Side-chain swaps in a minibinder for a Massilia peptidase M15A domain protein

The starting design is a 76-residue minibinder, modelled with its second and third helices and the following loop against the Peptidase M15A C-terminal domain-containing protein of Massilia sp. KIM. All structures and effects described here come from computational prediction, and none has been confirmed by experiment.

Target sequence: MSGFQARDSRGMFMIPQAPEGCGYYTYGTPTEGRAQYADPRLITLLLAVERAWTEIDKRRFGVGNISKAEGVAYGHESHKNGLQVDVRPLRKDGRREPVSCAWPQYDREGTRTLVELFRRFSPRPLVILFNDLHIPGVKYWDKHNDHLHIALK

Starting binder sequence: MFTEKDFKEAKKLLKKILKKDTFKSYEKKMKNSSYLDKLNIINSFLETALDGPHVISITEDQKKEIKAILKEIKKQ

The two are predicted to dock like this:
């Protein structure tokens, strides 16, 4: 990974890239963490959640786009500040693939548990956009059937 | 209680703010939703439009209208 720094000039870091024993896997575009630079506060939250998740579930949850190095725009203006992350809902079969909350493969209970962990470990209010209205603490927003958009306030 | 008149006023505001296709998506979802789910959807949109992770172009008059509707929802 020549030419990339772990820390950018804003003080944001590429999140750990799903090391051994990690509770999440990474997805998104561009690959190899190039759109996964996060404010340390989001990293702290993410790592607290994934540590707790590994104690209760064998599946890894998918962590997607956050921010590019240096805040370079890439079509997701809301993600430029490194405090917002896309997360995939859980699949019943545990596959590391997309799922919509409208599909039979979607695991509501696993996703509810993941949401509870994010809400539990966040030291400040979160906005979580996701279209399964049966999950406490999420807000409906068009086109959020297949990912949670999690934003630290 | 959020009445049918209140739902119509909220829906009219969403139509003014949202692009046509996005509004149709919300309209379809609400048509197939219970009272509580419709209220949740409207509340979620209005709160997020005021202070959420996505930037939405809204006028000062629309902000006032959003706040009035949210106040009415909170009485529930």
């Amino acid at each position: 990974m020549s030419g990339f720094q772990a820390r950018d000039s804003r003080g944001m870091f590429m999140i750990p890239q799903a090391p051994e024993g990690c509770g999440y896997y990474t997805y998104g575009t561009p690959t190899e963490g190039r759109a996964q630079y996060a404010d340390p506060r989001l990293i702290t939250l993410l790592l607290a959640v994934e540590r707790a998740w590994t104690e209760i579930d064998k599946r890894r949850f998918g962590v997607g786009n956050i921010s590019k190095a240096e805040g370079v725009a890439y079509g997701h203006e809301s993600h430029k500040n490194g405090l917002q992350v896309d997360v995939r809902p859980l699949r019943k079969d545990g596959r590391r693939e997309p799922v919509s909350c409208a599909w039979p493969q979607y695991d509501r209970e696993g996703t509810r548990t993941l949401v509870e962990l994010f809400r539990r470990f966040s030291p400040r209010p979160l906005v979580i956009l996701f279209n399964d209205l049966h999950i406490p603490g999420v807000k409906y927003w068009d086109k959020h059937n297949d990912h949670l958009h999690i934003a630290l306030k | 209680m959020f009445t049918e008149k209140d739902f119509k006023e909220a829906k009219k505001l969403l139509k003014k703010i949202l692009k046509k296709d996005t509004f149709k998506s919300y309209e379809k979802k609400m048509k197939n939703s219970s009272y509580l789910d419709k209220l949740n959807i409207i509340n979620s949109f209005l709160e997020t439009a005021l202070d959420g992770p996505h930037v939405i172009s809204i006028t000062e008059d629309q902000k006032k209208e959003i706040k009035a509707i949210l106040k009415e929802i909170k009485k529930q």

The binder's helices lie along target loop residues Leu133, Lys139, Tyr140, Trp141 and Asp142, while its loop reaches target Lys153 and a strand surface formed by Val127, Leu129, His149 and Ala151. Each variant is made from the best design so far, called the reference, and compared with it. Swapped residues always belong to the binder.

The first variant changes Asp51 to Ala and Pro53 to Ile. Asp51 forms a salt bridge and a backbone hydrogen bond with target Lys153, and Pro53 rests on the strand surface. Predicted affinity decreases sharply, and the binder cannot be placed reliably. Losing the charge pair or proline's backbone restraint could each unsettle this loop.

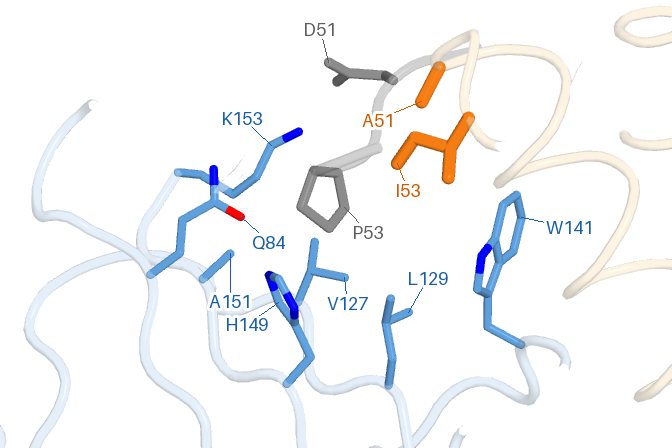
Asp51 to Ala and Pro53 to Ile are overlaid on the reference pose near target Lys153 and Leu129, with old side chains gray, new ones orange and target residues blue. Only one of the repeated predictions is pictured each time, with dashes for its possible hydrogen bonds; some don't hold up in repeat predictions, and the text doesn't count them.

The next swaps are Tyr26 to Leu and His54 to Tyr. Tyr26 touches target Tyr140 and Asp142, hydrogen bonding to the latter's backbone, and His54 lies against target Trp141. The modelled interaction gets much weaker. Leu26 makes no consistent contact, while Tyr54 spreads across target Leu129, Trp141 and His149. Binder Pro53 loses target Ala151, so the larger ring may be displacing the loop.

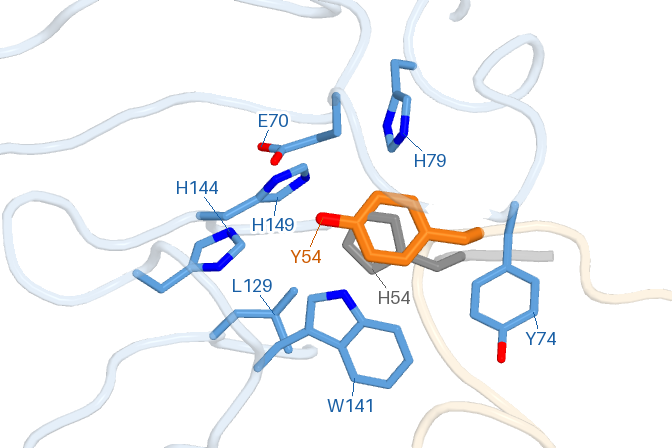
His54 to Tyr is shown with target Leu129, Trp141 and His149.

Another variant combines Asn40 to Tyr, Ala49 to Lys and Asp51 to Gly. Asn40 and Ala49 only graze target Leu133 and Trp141, respectively, while Asp51 pairs with target Lys153. This combination is far inferior by the score and yields no dependable pose. Glycine removes the salt bridge and loosens the backbone, though either other swap may contribute.

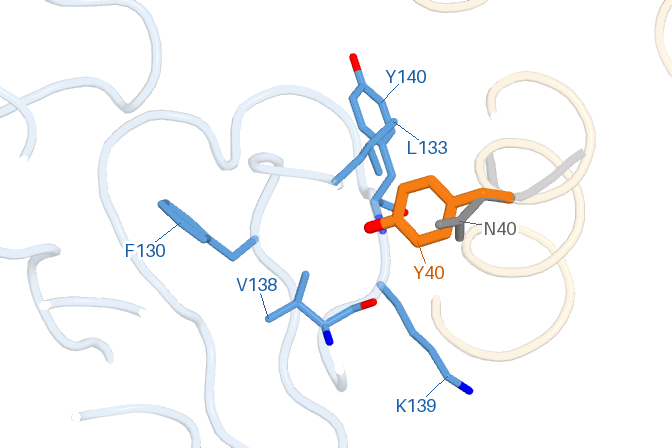
Asn40 to Tyr is overlaid on the reference pose near target Leu133 and Tyr140.

Lys29 to Asn, Ala49 to Leu and Pro53 to Asp are tried together. Lys29 leans on target Tyr140, Ala49 skims target Trp141, and Pro53 covers the strand surface. The swaps are expected to hurt binding badly, and the arrangement of the chains becomes uncertain. A carboxylate is plausibly a poor match for the mostly nonpolar patch under position 53.

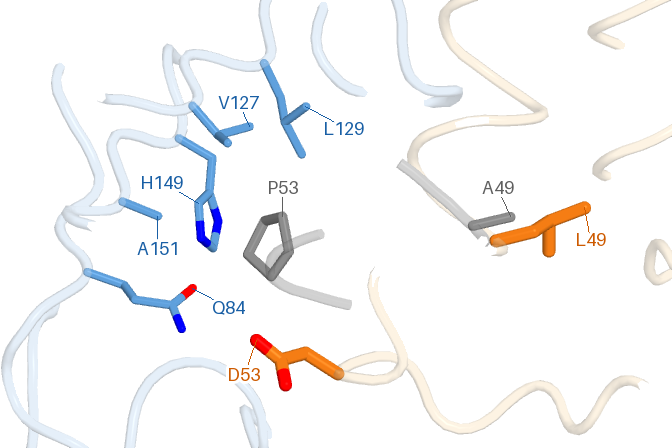
Pro53 to Asp and Ala49 to Leu are overlaid on the reference pose, with target Val127, Leu129 and Ala151.

Within the third helix, a variant changes Ile41 to Asp, Glu47 to Gln and Ala49 to Gly. Ile41 contacts target Leu133 and Tyr140, Glu47 forms a salt bridge with target Lys139, and Ala49 is at the edge of target Trp141. Predicted affinity decreases steeply, with no trustworthy complex. Possible causes include charge at a hydrophobic contact, the lost ion pair and glycine's tendency to weaken helices.

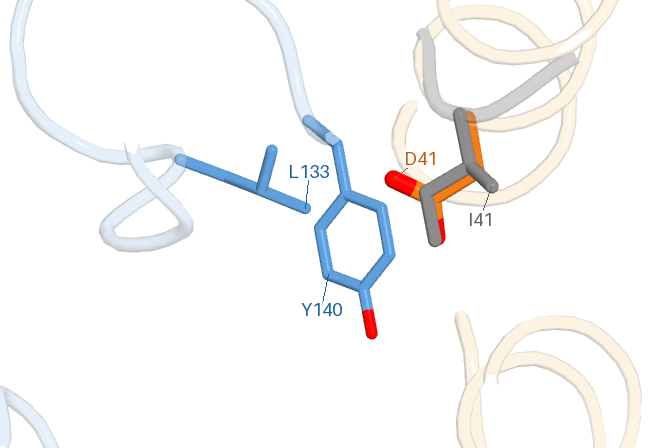
Ile41 to Asp is overlaid on the reference pose beside target Leu133 and Tyr140.

Tyr26 to Phe, Lys29 to Ala and Pro53 to Arg follow. Tyr26 meets target Tyr140 and Asp142, Lys29 also meets Tyr140, and Pro53 sits on the strands. The modelled interaction gets far weaker, and the binder's position is unresolved. Arginine is probably too long and polar for the proline's site, although the trimmed helix residues could also matter.

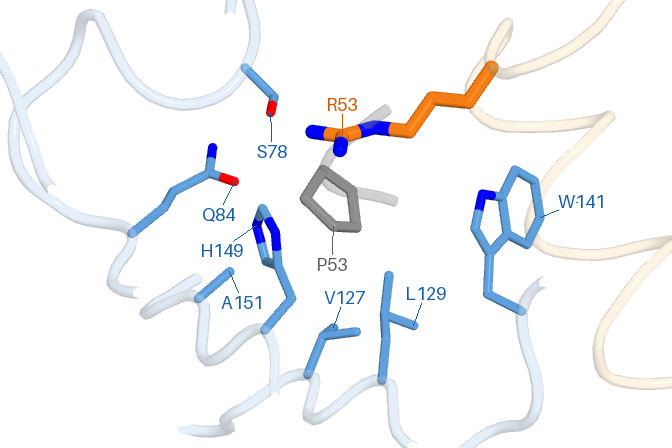
Pro53 to Arg is overlaid on the reference pose near target Val127, Leu129 and His149.

A further variant carries Phe45 to Leu, Pro53 to Leu and His54 to Asn. Phe45 and His54 both touch target Trp141, and Pro53 lies on the adjacent strands. By the score it is greatly inferior, and no reliable pose emerges. Both leucines are hydrophobic, which suggests that nonpolar character alone may not substitute for the shapes of the original rings.

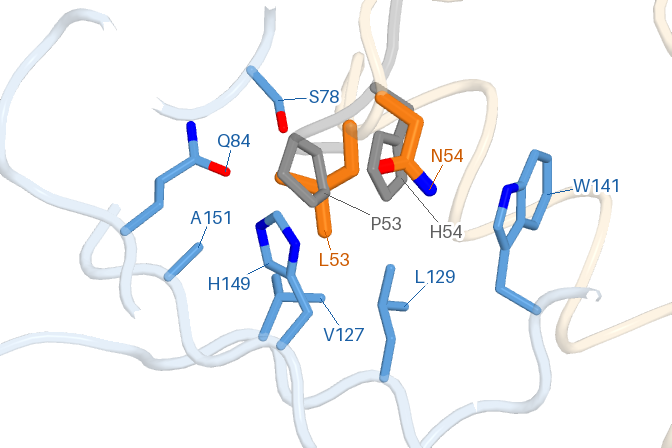
Pro53 to Leu and His54 to Asn are shown with target Leu129, Trp141 and His149.

Phe45 to Trp and Ile56 to Tyr enlarge two residues that rest against target Trp141. The pair is expected to hurt binding severely, and the model cannot settle on a placement. The added bulk may crowd the target's indole ring from either position.

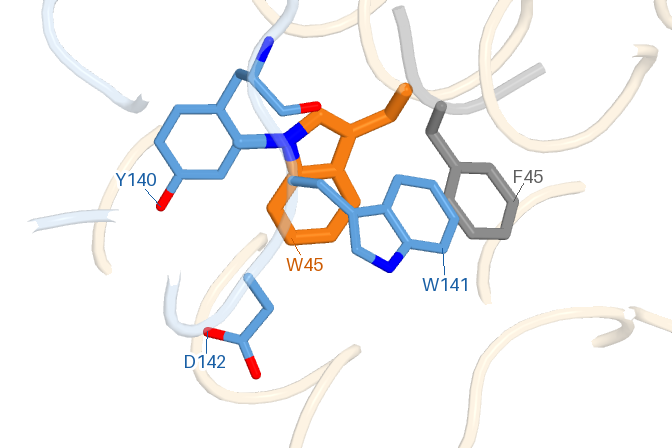
Phe45 to Trp is shown with target Tyr140, Trp141 and Asp142.

The next variant makes Ser25 to Arg, Ile41 to Val and Ile56 to Gln. Ser25 hydrogen bonds to target Asp142, Ile41 spans target Leu133 and Tyr140, and Ile56 touches target Trp141. Predicted affinity decreases markedly. Arg25 forms a salt bridge with Asp142 but also approaches the like charge of target Lys143. Val41 keeps Tyr140 and loses Leu133, Gln56 stays on Trp141, and binder Tyr26 leaves the interface. Repulsion and reduced hydrophobic cover may outweigh the new ion pair.

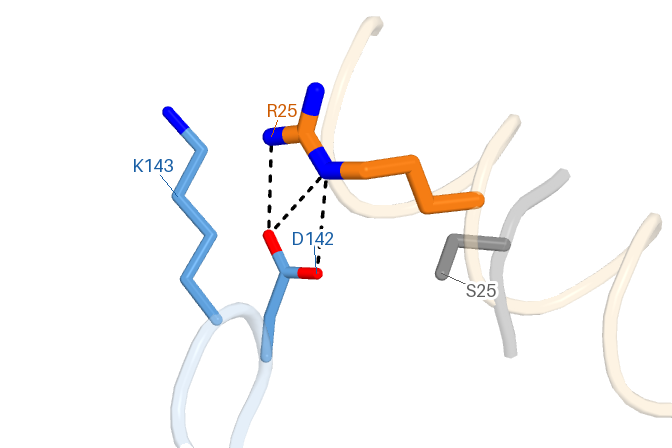
Ser25 to Arg is shown with target Asp142 and Lys143.

Asn40 to Ser, Ala49 to Val and Ile56 to Tyr come next. Asn40 brushes target Leu133, Ala49 brushes target Trp141, and Ile56 contacts that tryptophan more fully. The modelled interaction gets much weaker. The binder adopts a different pose, with Ser40 on target Gln5, Tyr56 hydrogen bonded to the backbone of target Ala73, and Val49 lacking a stable partner. Both variants containing Tyr56 lose the original pose, hinting that it fits poorly beside Trp141.

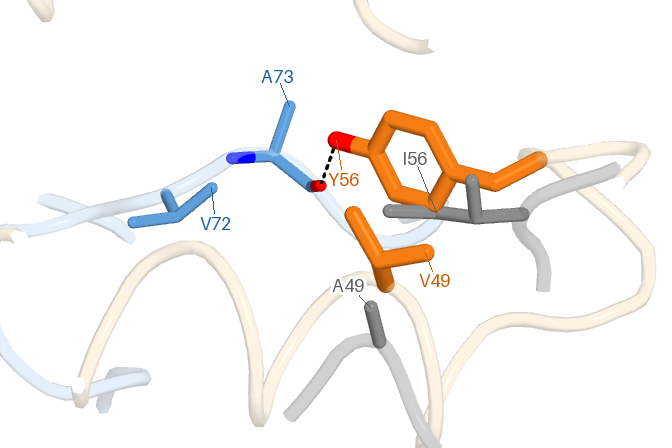
Ile56 to Tyr and Ala49 to Val are shown near target Val72 and Ala73, with the old binder overlaid on the new pose.

Another combination is Phe45 to Leu, Glu47 to Gln and Pro53 to Lys. The original residues contact target Trp141, target Lys139 and the strand surface, respectively. The result is far inferior by the score, without a credible pose. An aromatic contact, a salt bridge and the proline go at once, so their costs cannot be separated.

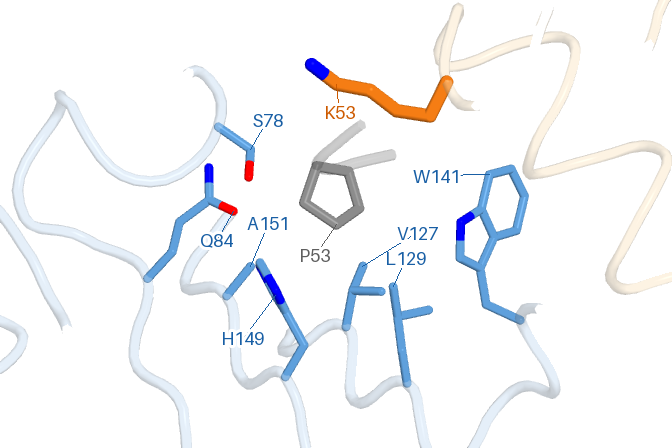
Pro53 to Lys is overlaid on the reference pose near target Val127, Leu129 and Ala151.

Ile41 to Phe, Ser44 to Trp and Pro53 to Tyr introduce three aromatic rings. Ile41 touches target Leu133 and Tyr140, Ser44 nestles against target Lys139 and Tyr140 and hydrogen bonds to the Tyr140 backbone, and Pro53 covers the strands. Predicted affinity decreases greatly, and the docking is uncertain. Crowding is a likely cause, especially where tryptophan replaces the small serine.

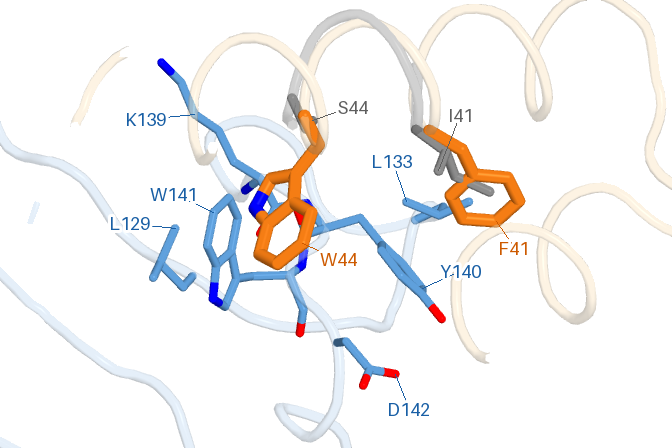
Ser44 to Trp and Ile41 to Phe are overlaid on the reference pose by target Leu133, Lys139 and Tyr140.

A variant then changes Ser25 to Lys, Phe45 to Met and Glu47 to Asn. These positions supply a hydrogen bond to target Asp142, a contact with target Trp141 and the salt bridge to target Lys139. The swaps are expected to hurt binding substantially, and no firm pose is found. Lys25 may be repelled by target Lys143, while methionine lacks a flat ring and asparagine lacks a charge.

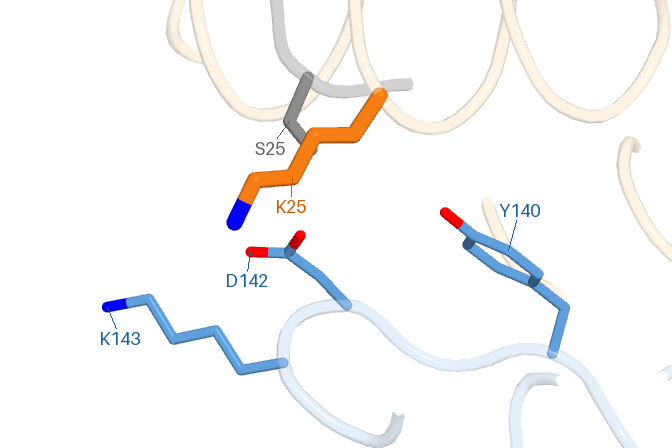
Ser25 to Lys is shown with target Asp142 and Lys143.

Thr22 to Asn, Phe45 to Tyr and Ala49 to Phe are tried together. Thr22 rests on target Asp142, Phe45 rests on target Trp141, and Ala49 hardly reaches that tryptophan. The modelled interaction gets stronger, and this variant becomes the reference. Asn22 hydrogen bonds to Asp142, and Phe49 lies against Trp141. Tyr45 contacts both target Tyr140 and Trp141 and hydrogen bonds to the Asp142 backbone. Binder Asp21 gains a salt bridge with target Lys143, while binder Tyr26 loses its contacts. Tyr45 appears to take over the role of Tyr26, and fuller cover of Trp141 probably helps, but no single swap can be credited.

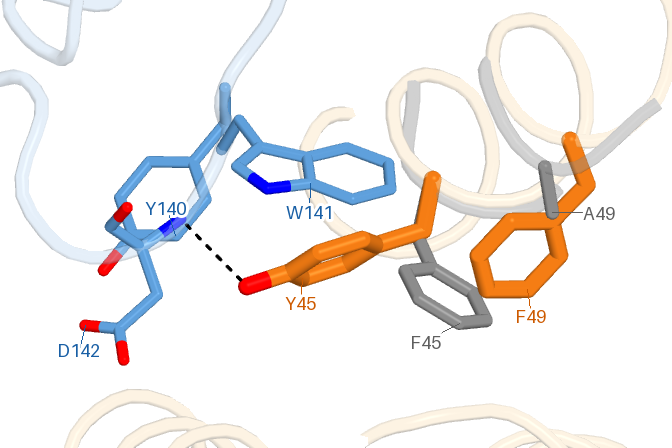
Phe45 to Tyr and Ala49 to Phe are shown with target Tyr140, Trp141 and Asp142.

From this reference, Tyr45 to Leu is paired with Asp51 to Trp. Tyr45 engages target Tyr140, Trp141 and the Asp142 backbone, and Asp51 pairs with target Lys153. Predicted affinity decreases sharply, leaving no reliable pose. The likely explanation is the loss of the ring and its hydroxyl, of the salt bridge, or of both.

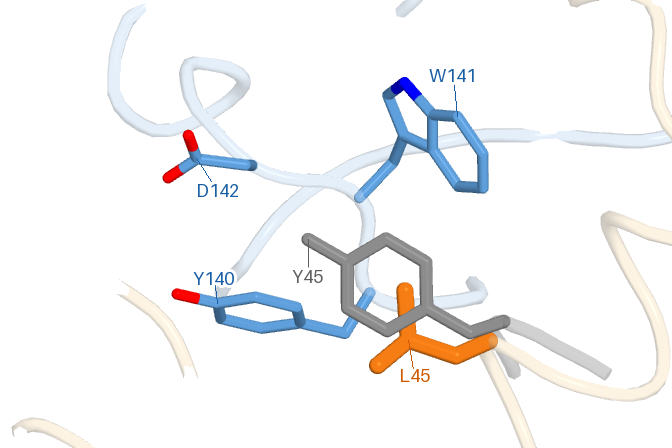
Tyr45 to Leu is shown with target Tyr140, Trp141 and Asp142.

The next swaps are Asn22 to Glu and His54 to Asp. Asn22 hydrogen bonds to target Asp142, and His54 now touches target Leu129 and Trp141. This variant is superior by the score and becomes the reference. Asp54 contacts target Ser78 and hydrogen bonds to target Gln84, while Glu22 only skims Trp141 and Asp142. Binder Leu18 gains contact with Trp141, and binder Gly52 makes a backbone hydrogen bond to target Lys153. The binder's Asp21 loses its salt bridge and its Ile56 leaves Trp141. Polar anchoring of the loop may explain the gain, though neither swap is tested alone.

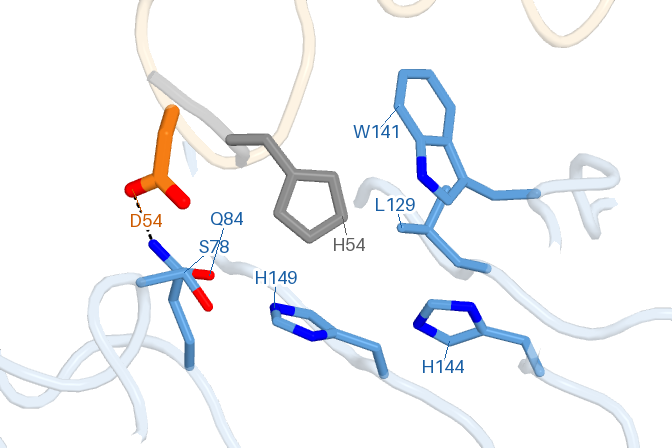
His54 to Asp is shown with target Ser78, Gln84 and Trp141.

Lys29 to Met and Pro53 to Lys are made on this background. Lys29 lies on target Tyr140, and Pro53 now adds a backbone hydrogen bond with target Gln84 to its strand contacts. The modelled interaction gets far weaker, and the placement is unreliable. As with the other proline replacements, the loop may lose both its shape and its compact nonpolar contact.

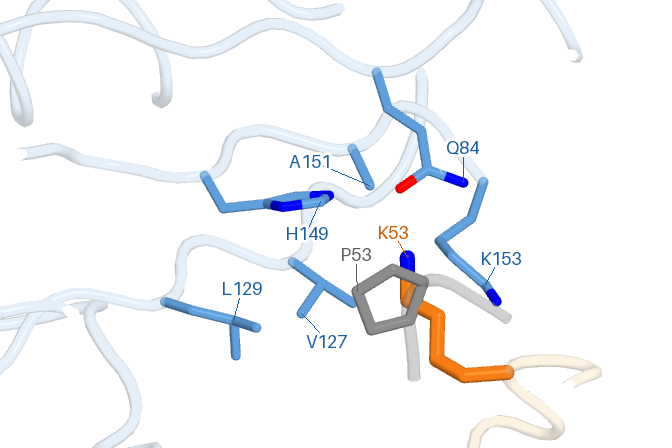
Pro53 to Lys is overlaid on the reference pose near target Gln84, Val127 and Leu129.

Another variant combines Asp21 to Asn, Lys29 to Ile and Ser44 to Asp. Asp21 grazes target Lys143, Lys29 touches target Tyr140, and Ser44 contacts target Lys139 and hydrogen bonds to the Tyr140 backbone. These swaps are expected to hurt binding heavily, and no convincing complex results. Aspartate may fit badly so close to the target backbone, although the other swaps could share the cost.

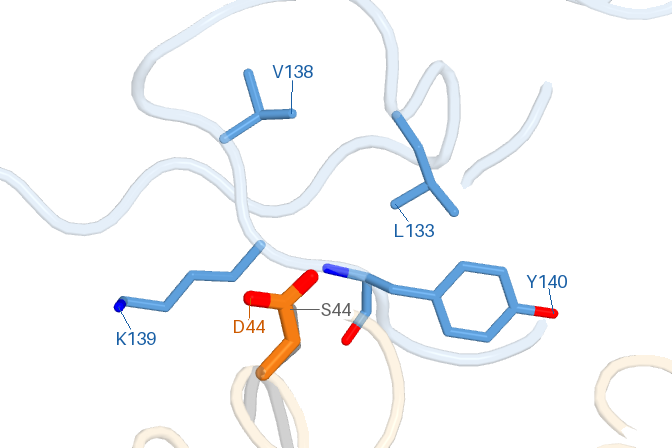
Ser44 to Asp is overlaid on the reference pose beside target Lys139 and Tyr140.

The best design overall has a confidently predicted interface and is superior to the start by the score. Its net swaps are Thr22 to Glu, Phe45 to Tyr, Ala49 to Phe and His54 to Asp.

Final binder sequence: MFTEKDFKEAKKLLKKILKKDEFKSYEKKMKNSSYLDKLNIINSYLETFLDGPDVISITEDQKKEIKAILKEIKKQ

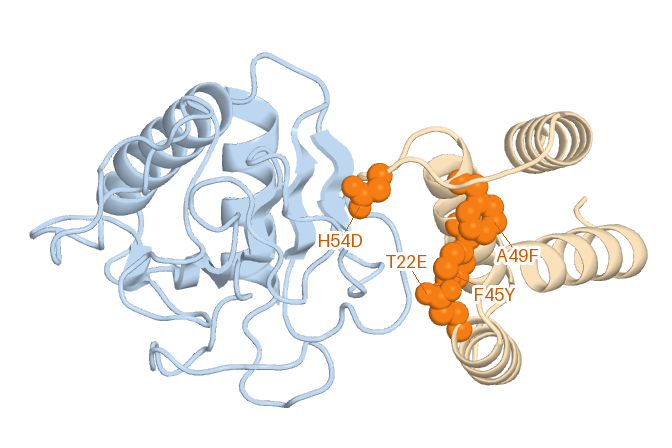
The final complex is shown with the target pale blue, the binder pale orange and the side chains that differ from the start as orange spheres.

Because every variant combines swaps, preferences at single positions remain inferences. The predictions favor enclosing target Trp141 with binder Tyr45, Phe49, Thr48 and Leu18, with the tyrosine also bonding to the target's Asp142 backbone. They favor hydrophobic Ile41 against target Leu133 and Tyr140, long Lys29 along Tyr140, and small hydrogen-bonding serines at binder positions 25 and 44. Acidic binder residues Glu47 and Asp51 suit target Lys139 and Lys153. In the binder's loop, the preferred pairing is Pro53 on the strand surface and a short acidic Asp54 toward target Ser78 and Gln84.

The predictions argue against replacing binder Pro53, removing either salt bridge or putting positive charge near target Lys143. They also disfavor leucine, methionine or tryptophan at binder position 45, bulk or charge at 44, and tyrosine at 54 or 56.